Reading a nanobody interface on a NUDIX protein

The target is a NUDIX domain-containing protein from Jiella: MKKQKRRQQVAALPYWIDPDGKLKLLLVTSRDTGRWVLPKGWPMKGRRPHKAAQIEAFEEAGIDGKSRKRAIGTYDYDKDGQIPCRVQVRRIRAARVP

The starting binder is a nanobody: QVQLQESGGGSVQPGGSLTLSCAASGYTDGIILMGWFRQAPGKENEGVAAIWTDDGTTTYADSVKGRFTISRDNAKDTVYLRMNSLKPEDTAIYYCASLNLRSRNVPVANYWGQGTQVTVSS

Folding the sequences together gives this model.
């Protein structure tokens, strides 16, 4: 049985600790569906996956922070209903959030 | 789908202790974060404590640091909130919540329990 290859993507789960010590998460809404999604994108040539996730978090959500090197999990989806993708998710602690 | 069931709430005197439990069932393989929130009458819902499933890192609201401890039993998909040195301001409905990665339909899902009442009064 052949293994079906999935196109790899990277995603960030941004979080911060507010001044009262409370954990806050930042999720974005999909423009097309209005559902909660993570900042994500394709792997970047010459960048490690956790660095790509940091860039995506900054570009899509304005989060400036460091990503964990190890993914916390993955999820699969079909981009545009046809392209099988696997998204590696890394948590990113924001240094400062307004 | 994940179902979360809290237990362990009740009434205690100031300075007392309670341990809350939250059992997760259903599609639990995708859980990446579990935690506790609380809502006191007339107040906004606030995070209390959380635990990451990847490395067990915990966070606490400053108001409970040193008094509350969150822990997780991976084998039973259960988290606990041990609450010591309880104060009247800890009176609230406590909710368990999880954040899950899923495949196919919704890549991130947030699930909540029904809540359990904790009352701290003289």
């Amino acid at each position: 049985m052949k293994k079906q290859k999935r196109r790899q993507q990277v995603a960030a789960l941004p979080y911060w600790i507010d001044p009262d010590g409370k954990l806050k998460l930042l999720l974005v809404t999909s423009r097309d569906t209005g559902r909660w999604v993570l900042p994500k994108g394709w792997p970047m040539k010459g960048r490690r996956p956790h660095k790509a996730a940091q860039i995506e978090a900054f570009e899509e959500a304005g989060i400036d922070g460091k990503s964990r090197k190890r993914a916390i999990g993955t999820y699969d989806y079909d981009k545009d209903g046809q392209i099988p993708c696997r998204v590696q998710v890394r948590r990113i602690r924001a240094a400062r959030v307004p | 789908q994940v179902q979360l069931q809290e237990s362990g709430g009740g009434s205690v005197q100031p300075g007392g202790s309670l341990t809350l439990s939250c059992a997760a069932s259903g599609y639990t393989d995708g859980i990446i974060l579990m935690g506790w929130f609380r809502q006191a009458p007339g107040k906004e819902n606030e995070g209390v404590a959380a635990i990451w499933t990847d490395d067990g890192t915990t966070t606490y609201a400053d108001s409970v640091k040193g008094r509350f401890t969150i822990s997780r039993d991976n084998a039973k998909d259960t988290v606990y909130l041990r609450m010591n040195s309880l104060k009247p301001e800890d009176t609230a409905i406590y909710y368990c919540a999880s954040l899950n990665l899923r495949s196919r339909n919704v890549p991130v899902a947030n699930y909540w329990g029904q809540g359990t009442q904790v009352t701290v009064s003289s």

The site lies mostly on target strands, with hydrophobic residues such as Leu13, Leu23 and Val89 alongside the basic Arg68 and Arg91. The binder meets it with all three CDR loops and part of its framework. Numbering runs sequentially along each chain, without an antibody scheme. All structures and binding effects here are computed predictions, not laboratory measurements. Each trial mutates the template, the best design so far.

After the V106S mutation, does predicted binding go down? No, it goes up. In the binder's CDR3, Val106 only grazes target Arg35, and serine makes no steady contact at this stage. A small polar residue may suit a position with so little to bury, though the contacts do not explain the gain. This variant becomes the template.

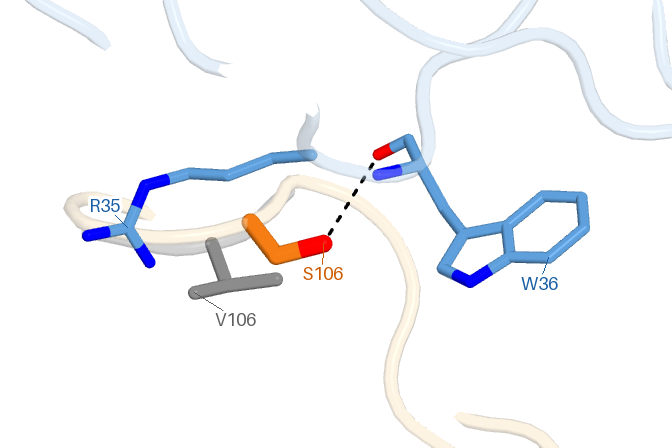
V106S near target Arg35 and Trp36, with the old side chain gray, the new one orange and target residues blue. Here and below, any dashes link polar atoms that lie close in one sampled model; the text follows the consensus of the predictions, so the two can differ.

Is the W52L variant predicted to bind worse? Yes, far worse. Trp52 in CDR2 rests against target Leu13, Tyr15, Leu23, Leu25 and Arg91. With leucine there, the binder cannot be placed reliably, probably because the smaller side chain cannot cover the same broad patch. Trp52 stays.

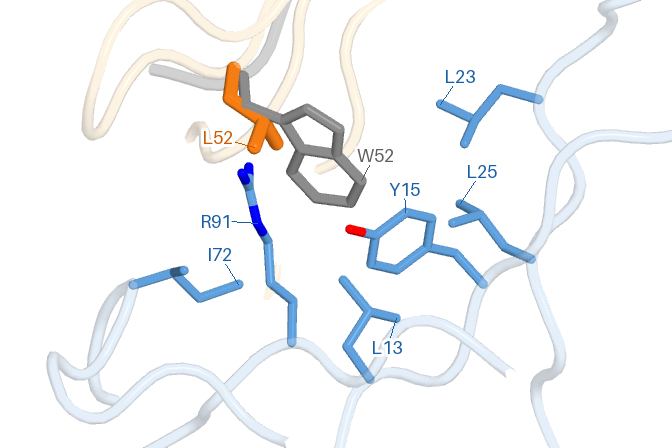
W52L laid onto the template's pose, among target Leu13, Tyr15, Leu23 and Arg91.

Would a variant with L33F and L101Q bind less or more avidly than the template? Much less avidly, by prediction. Leu33 in CDR1 touches target Leu23, while Leu101 in CDR3 lies on target Gly73, Thr74, Tyr75 and Val89. The variant has no dependable pose and is dropped. Crowding by phenylalanine or burial of a polar amide could be responsible.

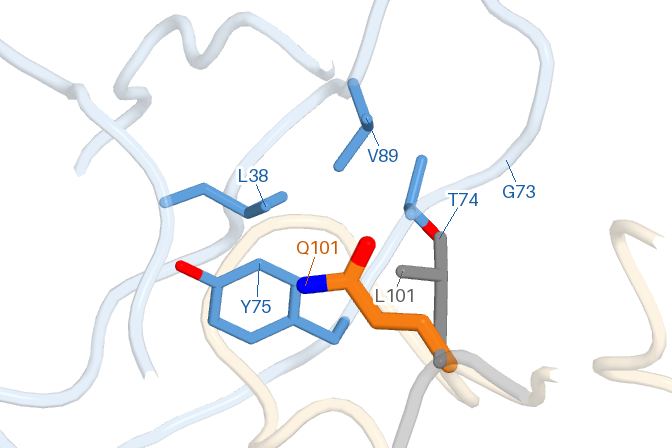
L101Q overlaid on the template's pose, beside target Gly73, Thr74, Tyr75 and Val89.

How would you characterise the outcome of L33W with L101V? Predicted binding is severely impaired, and no convincing complex emerges. Tryptophan adds bulk where the binder meets target Leu23, and valine, although hydrophobic, has less reach toward target Tyr75 and Val89. Either could spoil the fit, and both leucines remain.

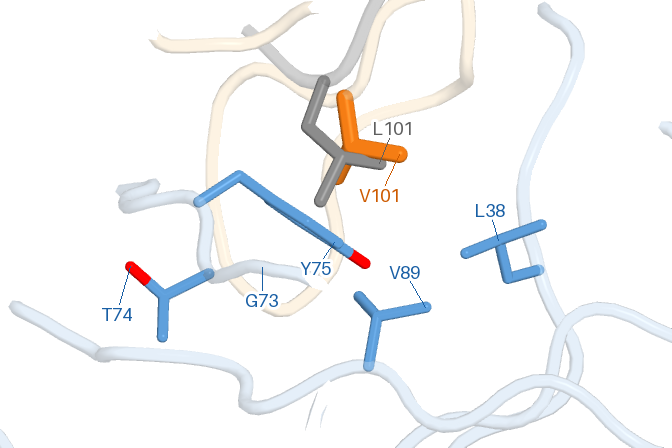
L101V placed on the template's pose, near target Leu38, Tyr75 and Val89.

Would you expect W52F with L101V to destabilise the complex? Yes, it is predicted to be much less stable, with no trustworthy pose. Both mutations keep the general chemistry but shrink the side chain, one facing target Tyr15 and Leu23, the other target Tyr75 and Val89. Hydrophobicity alone seems insufficient for at least one position. The template is unchanged.

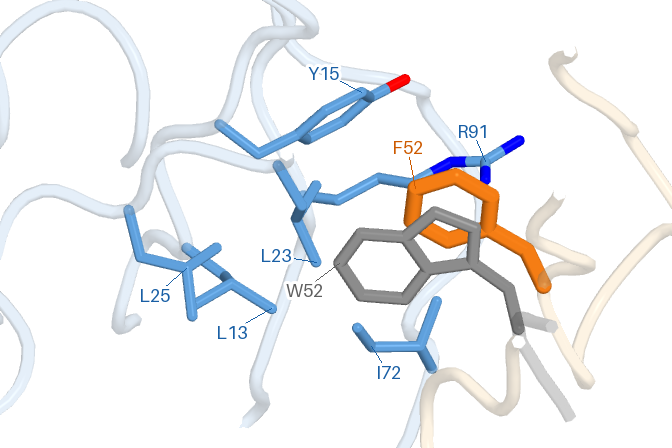
W52F with target Leu13, Tyr15, Leu23 and Arg91.

What is the predicted effect of D55I with L99N on binding? Strongly negative. Asp55 in CDR2 forms salt bridges with target Arg68 and Arg91, and Leu99 in CDR3 contacts target Leu13. The pair removes a complementary charge and makes a hydrophobic contact polar, either of which might explain why the binder's placement becomes uncertain. Neither mutation is kept.

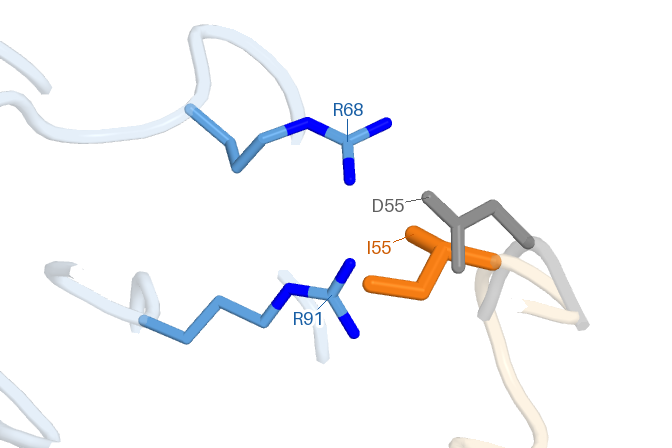
D55I laid onto the template's pose, facing target Arg68 and Arg91.

After T57E and R102V, does predicted binding fall? No, it rises. Thr57 in CDR2 hydrogen-bonds to target Arg91, whereas glutamate forms salt bridges with both Arg68 and Arg91. In CDR3, Arg102 brushes target Tyr75 and Asp76, and valine brushes only Tyr75. Binder Leu99 also gains contact with target Leu25. The new charge pairing is a plausible cause, though it is not tested alone. Both mutations enter the template.

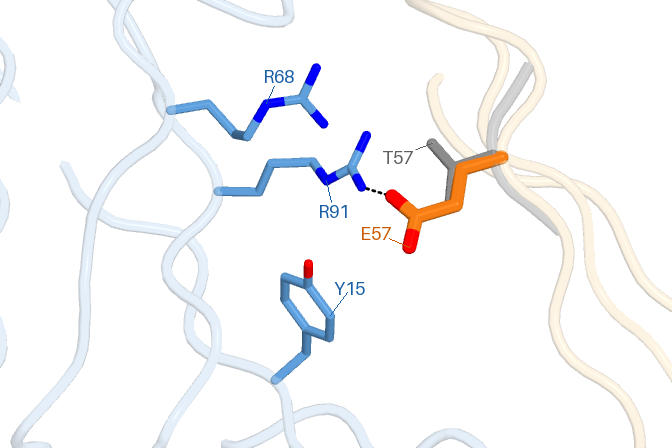
T57E beside target Tyr15, Arg68 and Arg91.

Is the variant with D55S and P107A expected to bind worse? Yes, much worse. Binder Ser55 hydrogen-bonds to target Arg91 but cannot replace the salt bridges. Pro107 in CDR3 sits against target Val37, Leu38 and Tyr75, while alanine only skims Trp36, Val37 and Tyr75. Binder Leu33 and Ser103 lose contacts too. Both charge pairing and packing appear to suffer, and the pair is discarded.

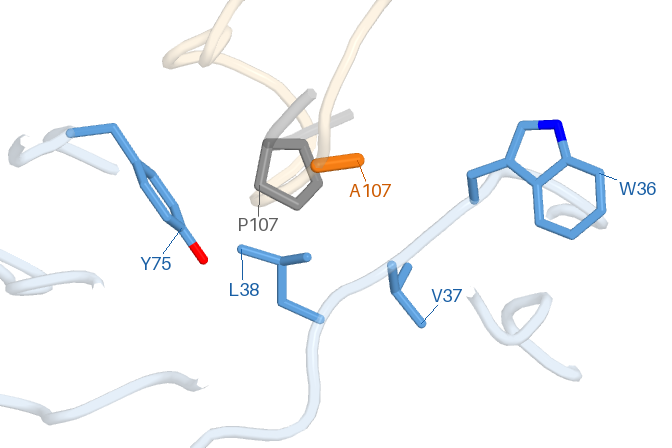
P107A with target Trp36, Val37, Leu38 and Tyr75.

Do W52F and T59M together make binding less or more avid? Far less avid, in the prediction. In CDR2, Thr59 touches target Ile17 and Leu23, and the longer methionine may fit poorly, but there is no reliable pose to inspect. Every variant that shrinks binder Trp52 has fared badly, suggesting a need for its large ring. The template stands.

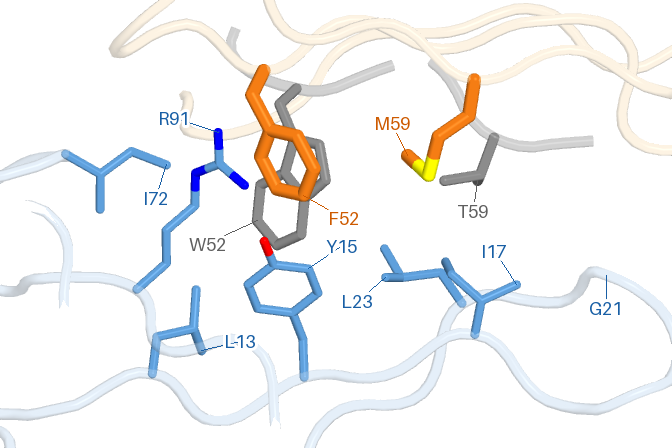
W52F and T59M among target Tyr15, Ile17, Leu23 and Arg91.

How would you describe the outcome of L99R with S103D? Predicted binding improves. In CDR3, Arg99 keeps leucine's contact with target Leu25 but gives up Leu13. Binder Asp103, like serine, touches target Asp76 and hydrogen-bonds to its backbone, now bringing like charges together. Elsewhere, binder Asp54 gains a salt bridge to target Arg68 and binder Val108 reaches target Leu27, while binder Pro107 leaves target Val37. The local contacts do not explain the gain, so it may be indirect. Both mutations are carried forward.

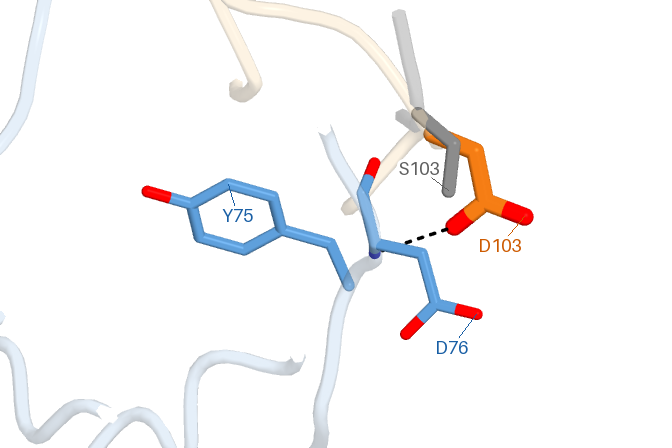
S103D next to target Tyr75 and Asp76.

Would you expect R99M to destabilise the complex? Yes, the modelled complex is greatly destabilised. Methionine still touches target Leu25, but binder Glu46 and Asp54 lose their salt bridges to target Lys22 and Arg68, respectively, and binder Leu33 leaves target Leu23. New contacts with target Arg70, Tyr77 and Arg91 apparently do not compensate. Arg99 may help position the wider interface, and it stays.

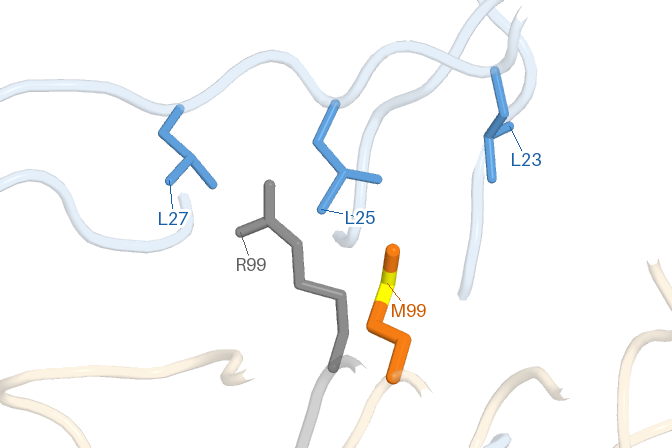
R99M near target Leu23, Leu25 and Leu27.

In brief, what do L101K and P107V do to predicted binding? The effect is very negative. Lysine brings charge to leucine's seat on target Tyr75 and Val89, while valine removes the rigid proline ring that meets target Leu38 and Tyr75. Either could unsettle CDR3. The variant finds no convincing position and is set aside.

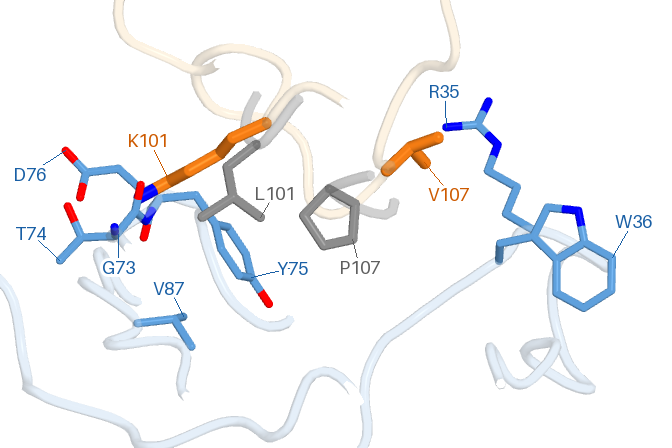
P107V and L101K overlaid on the template's pose, near target Arg35, Trp36, Gly73 and Tyr75.

After E57I and S106G, does predicted binding go down? Yes, it does. Binder Glu57 has a salt bridge to target Arg91, which isoleucine hardly reaches. In this template, binder Ser106 lies against target Arg35 and hydrogen-bonds to the backbone of Trp36, while glycine holds neither contact. Packing on target Ile72 and Leu27 also diminishes. Either lost polar interaction could matter, and neither mutation is adopted.

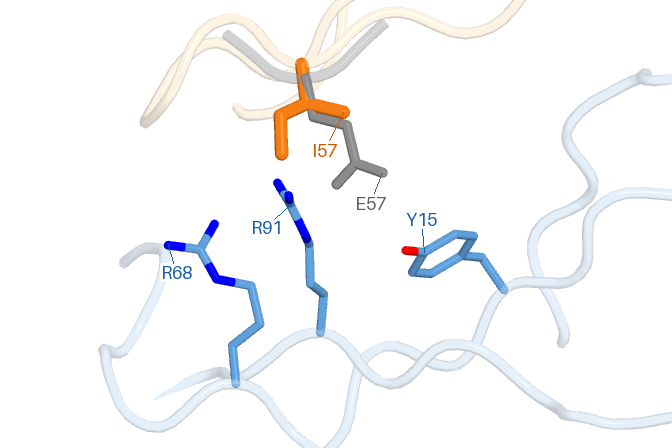
E57I with target Tyr15, Arg68 and Arg91.

Is the L101F variant predicted to bind worse? Yes, worse. Phenylalanine keeps contact with target Gly73 and Val89 but exchanges Thr74 and Tyr75 for Ile72. Binder Asp103 loses its hydrogen bond to target Asp76, and binder Asp54 its salt bridge to target Arg68. This single mutation suggests that shape matters as well as hydrophobicity. Leu101 remains.

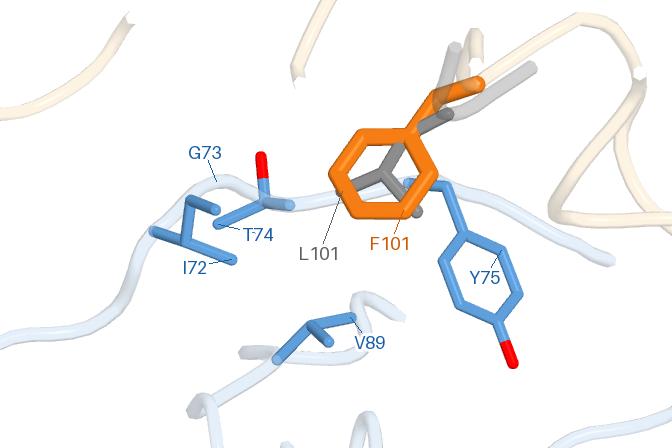
L101F beside target Ile72, Gly73, Thr74, Tyr75 and Val89.

Would the binder with L101R and R104Y hold the target less or more avidly? Much less avidly, as computed, and its pose is unresolved. Arg104 in CDR3 pairs with target Asp76 through a backbone hydrogen bond, which tyrosine could in principle retain. A long, charged arginine in the seat of binder Leu101 is therefore the likelier problem, though the pair cannot establish that. Both are rejected.

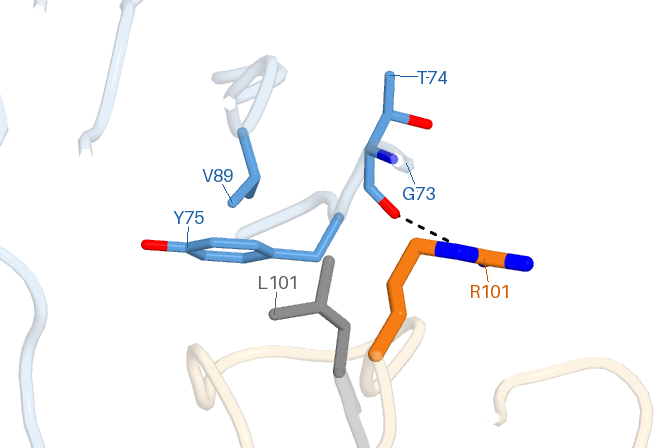
L101R placed on the template's pose, against target Gly73, Thr74, Tyr75 and Val89.

How would you characterise the outcome of D54Q? Predicted binding is sharply impaired. Asp54 in CDR2 forms salt bridges with target Arg68 and Arg91 and touches Ile72. Glutamine lies against target Arg70 and Ile72 but forms neither bridge. Binder Glu46 and Ser106 also lose their polar links to target Lys22 and Trp36. Neutral packing seems a poor substitute for the charge, and Asp54 is retained.

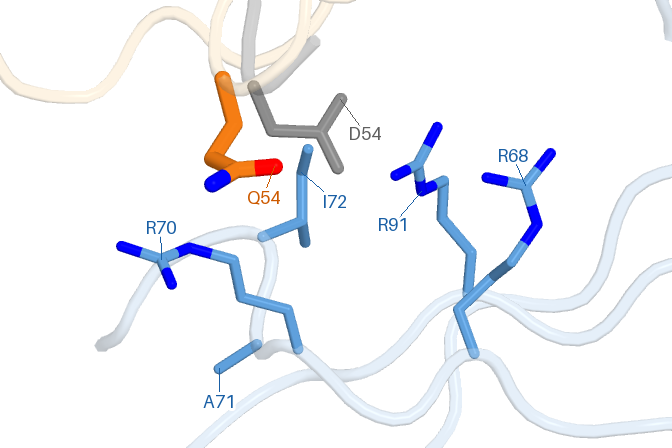
D54Q among target Arg68, Arg70, Ile72 and Arg91.

Would you expect V102N with D103G to destabilise the complex? Yes, predicted stability falls. Binder Asn102 grazes target Tyr75 just as valine does, but binder Gly103 loses the packing and hydrogen bond with target Asp76. Binder Asp54 also loses its bridge to target Arg68, although binder Pro107 regains target Val37. Glycine may loosen CDR3, but its effect is not isolated. The template is kept.

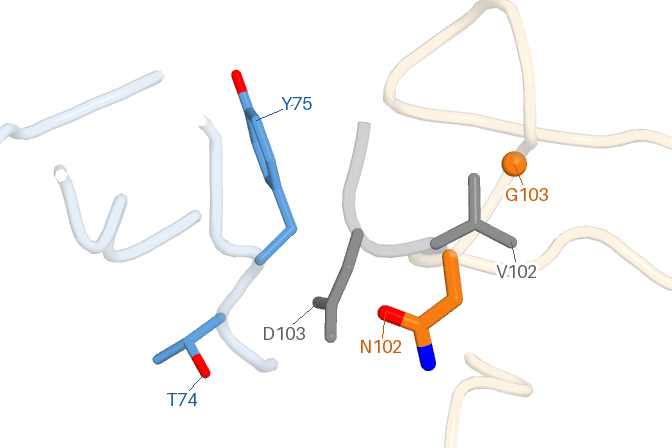
D103G and V102N near target Thr74 and Tyr75, with the old binder laid onto the new pose.

The best design carries T57E, L99R, R102V, S103D and V106S, and is predicted to bind far better than the start, with a confidently modelled interface. Its sequence is: QVQLQESGGGSVQPGGSLTLSCAASGYTDGIILMGWFRQAPGKENEGVAAIWTDDGETTYADSVKGRFTISRDNAKDTVYLRMNSLKPEDTAIYYCASRNLVDRNSPVANYWGQGTQVTVSS

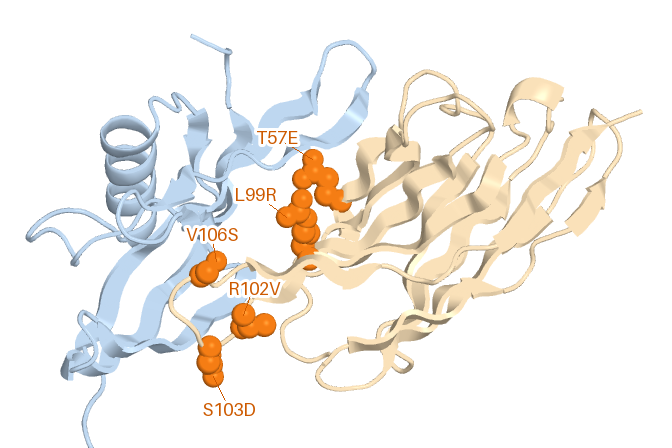
The final complex, with the target pale blue, the binder pale orange and side chains that differ from the start as orange spheres.

For this target, the predictions favor well-fitted hydrophobic side chains beside an acidic CDR2. Binder Trp52 covers the patch around target Leu13, Tyr15 and Leu23, and binder Leu101 fits against target Gly73 to Tyr75 and Val89. Binder Asp54, Asp55 and Glu57 complement the target's Arg68 and Arg91, with the clearest evidence for Asp54. Arginine is preferred to methionine at binder position 99, perhaps indirectly. Binder Leu33 and Pro107 supply packing, and Asp103 and Ser106 bond to the target backbone, although these residues are replaced only in paired mutations. The predictions argue against shrinking Trp52, changing the shape or polarity of Leu101, neutralising the CDR2 acids, or trimming CDR3 contact residues to glycine or alanine.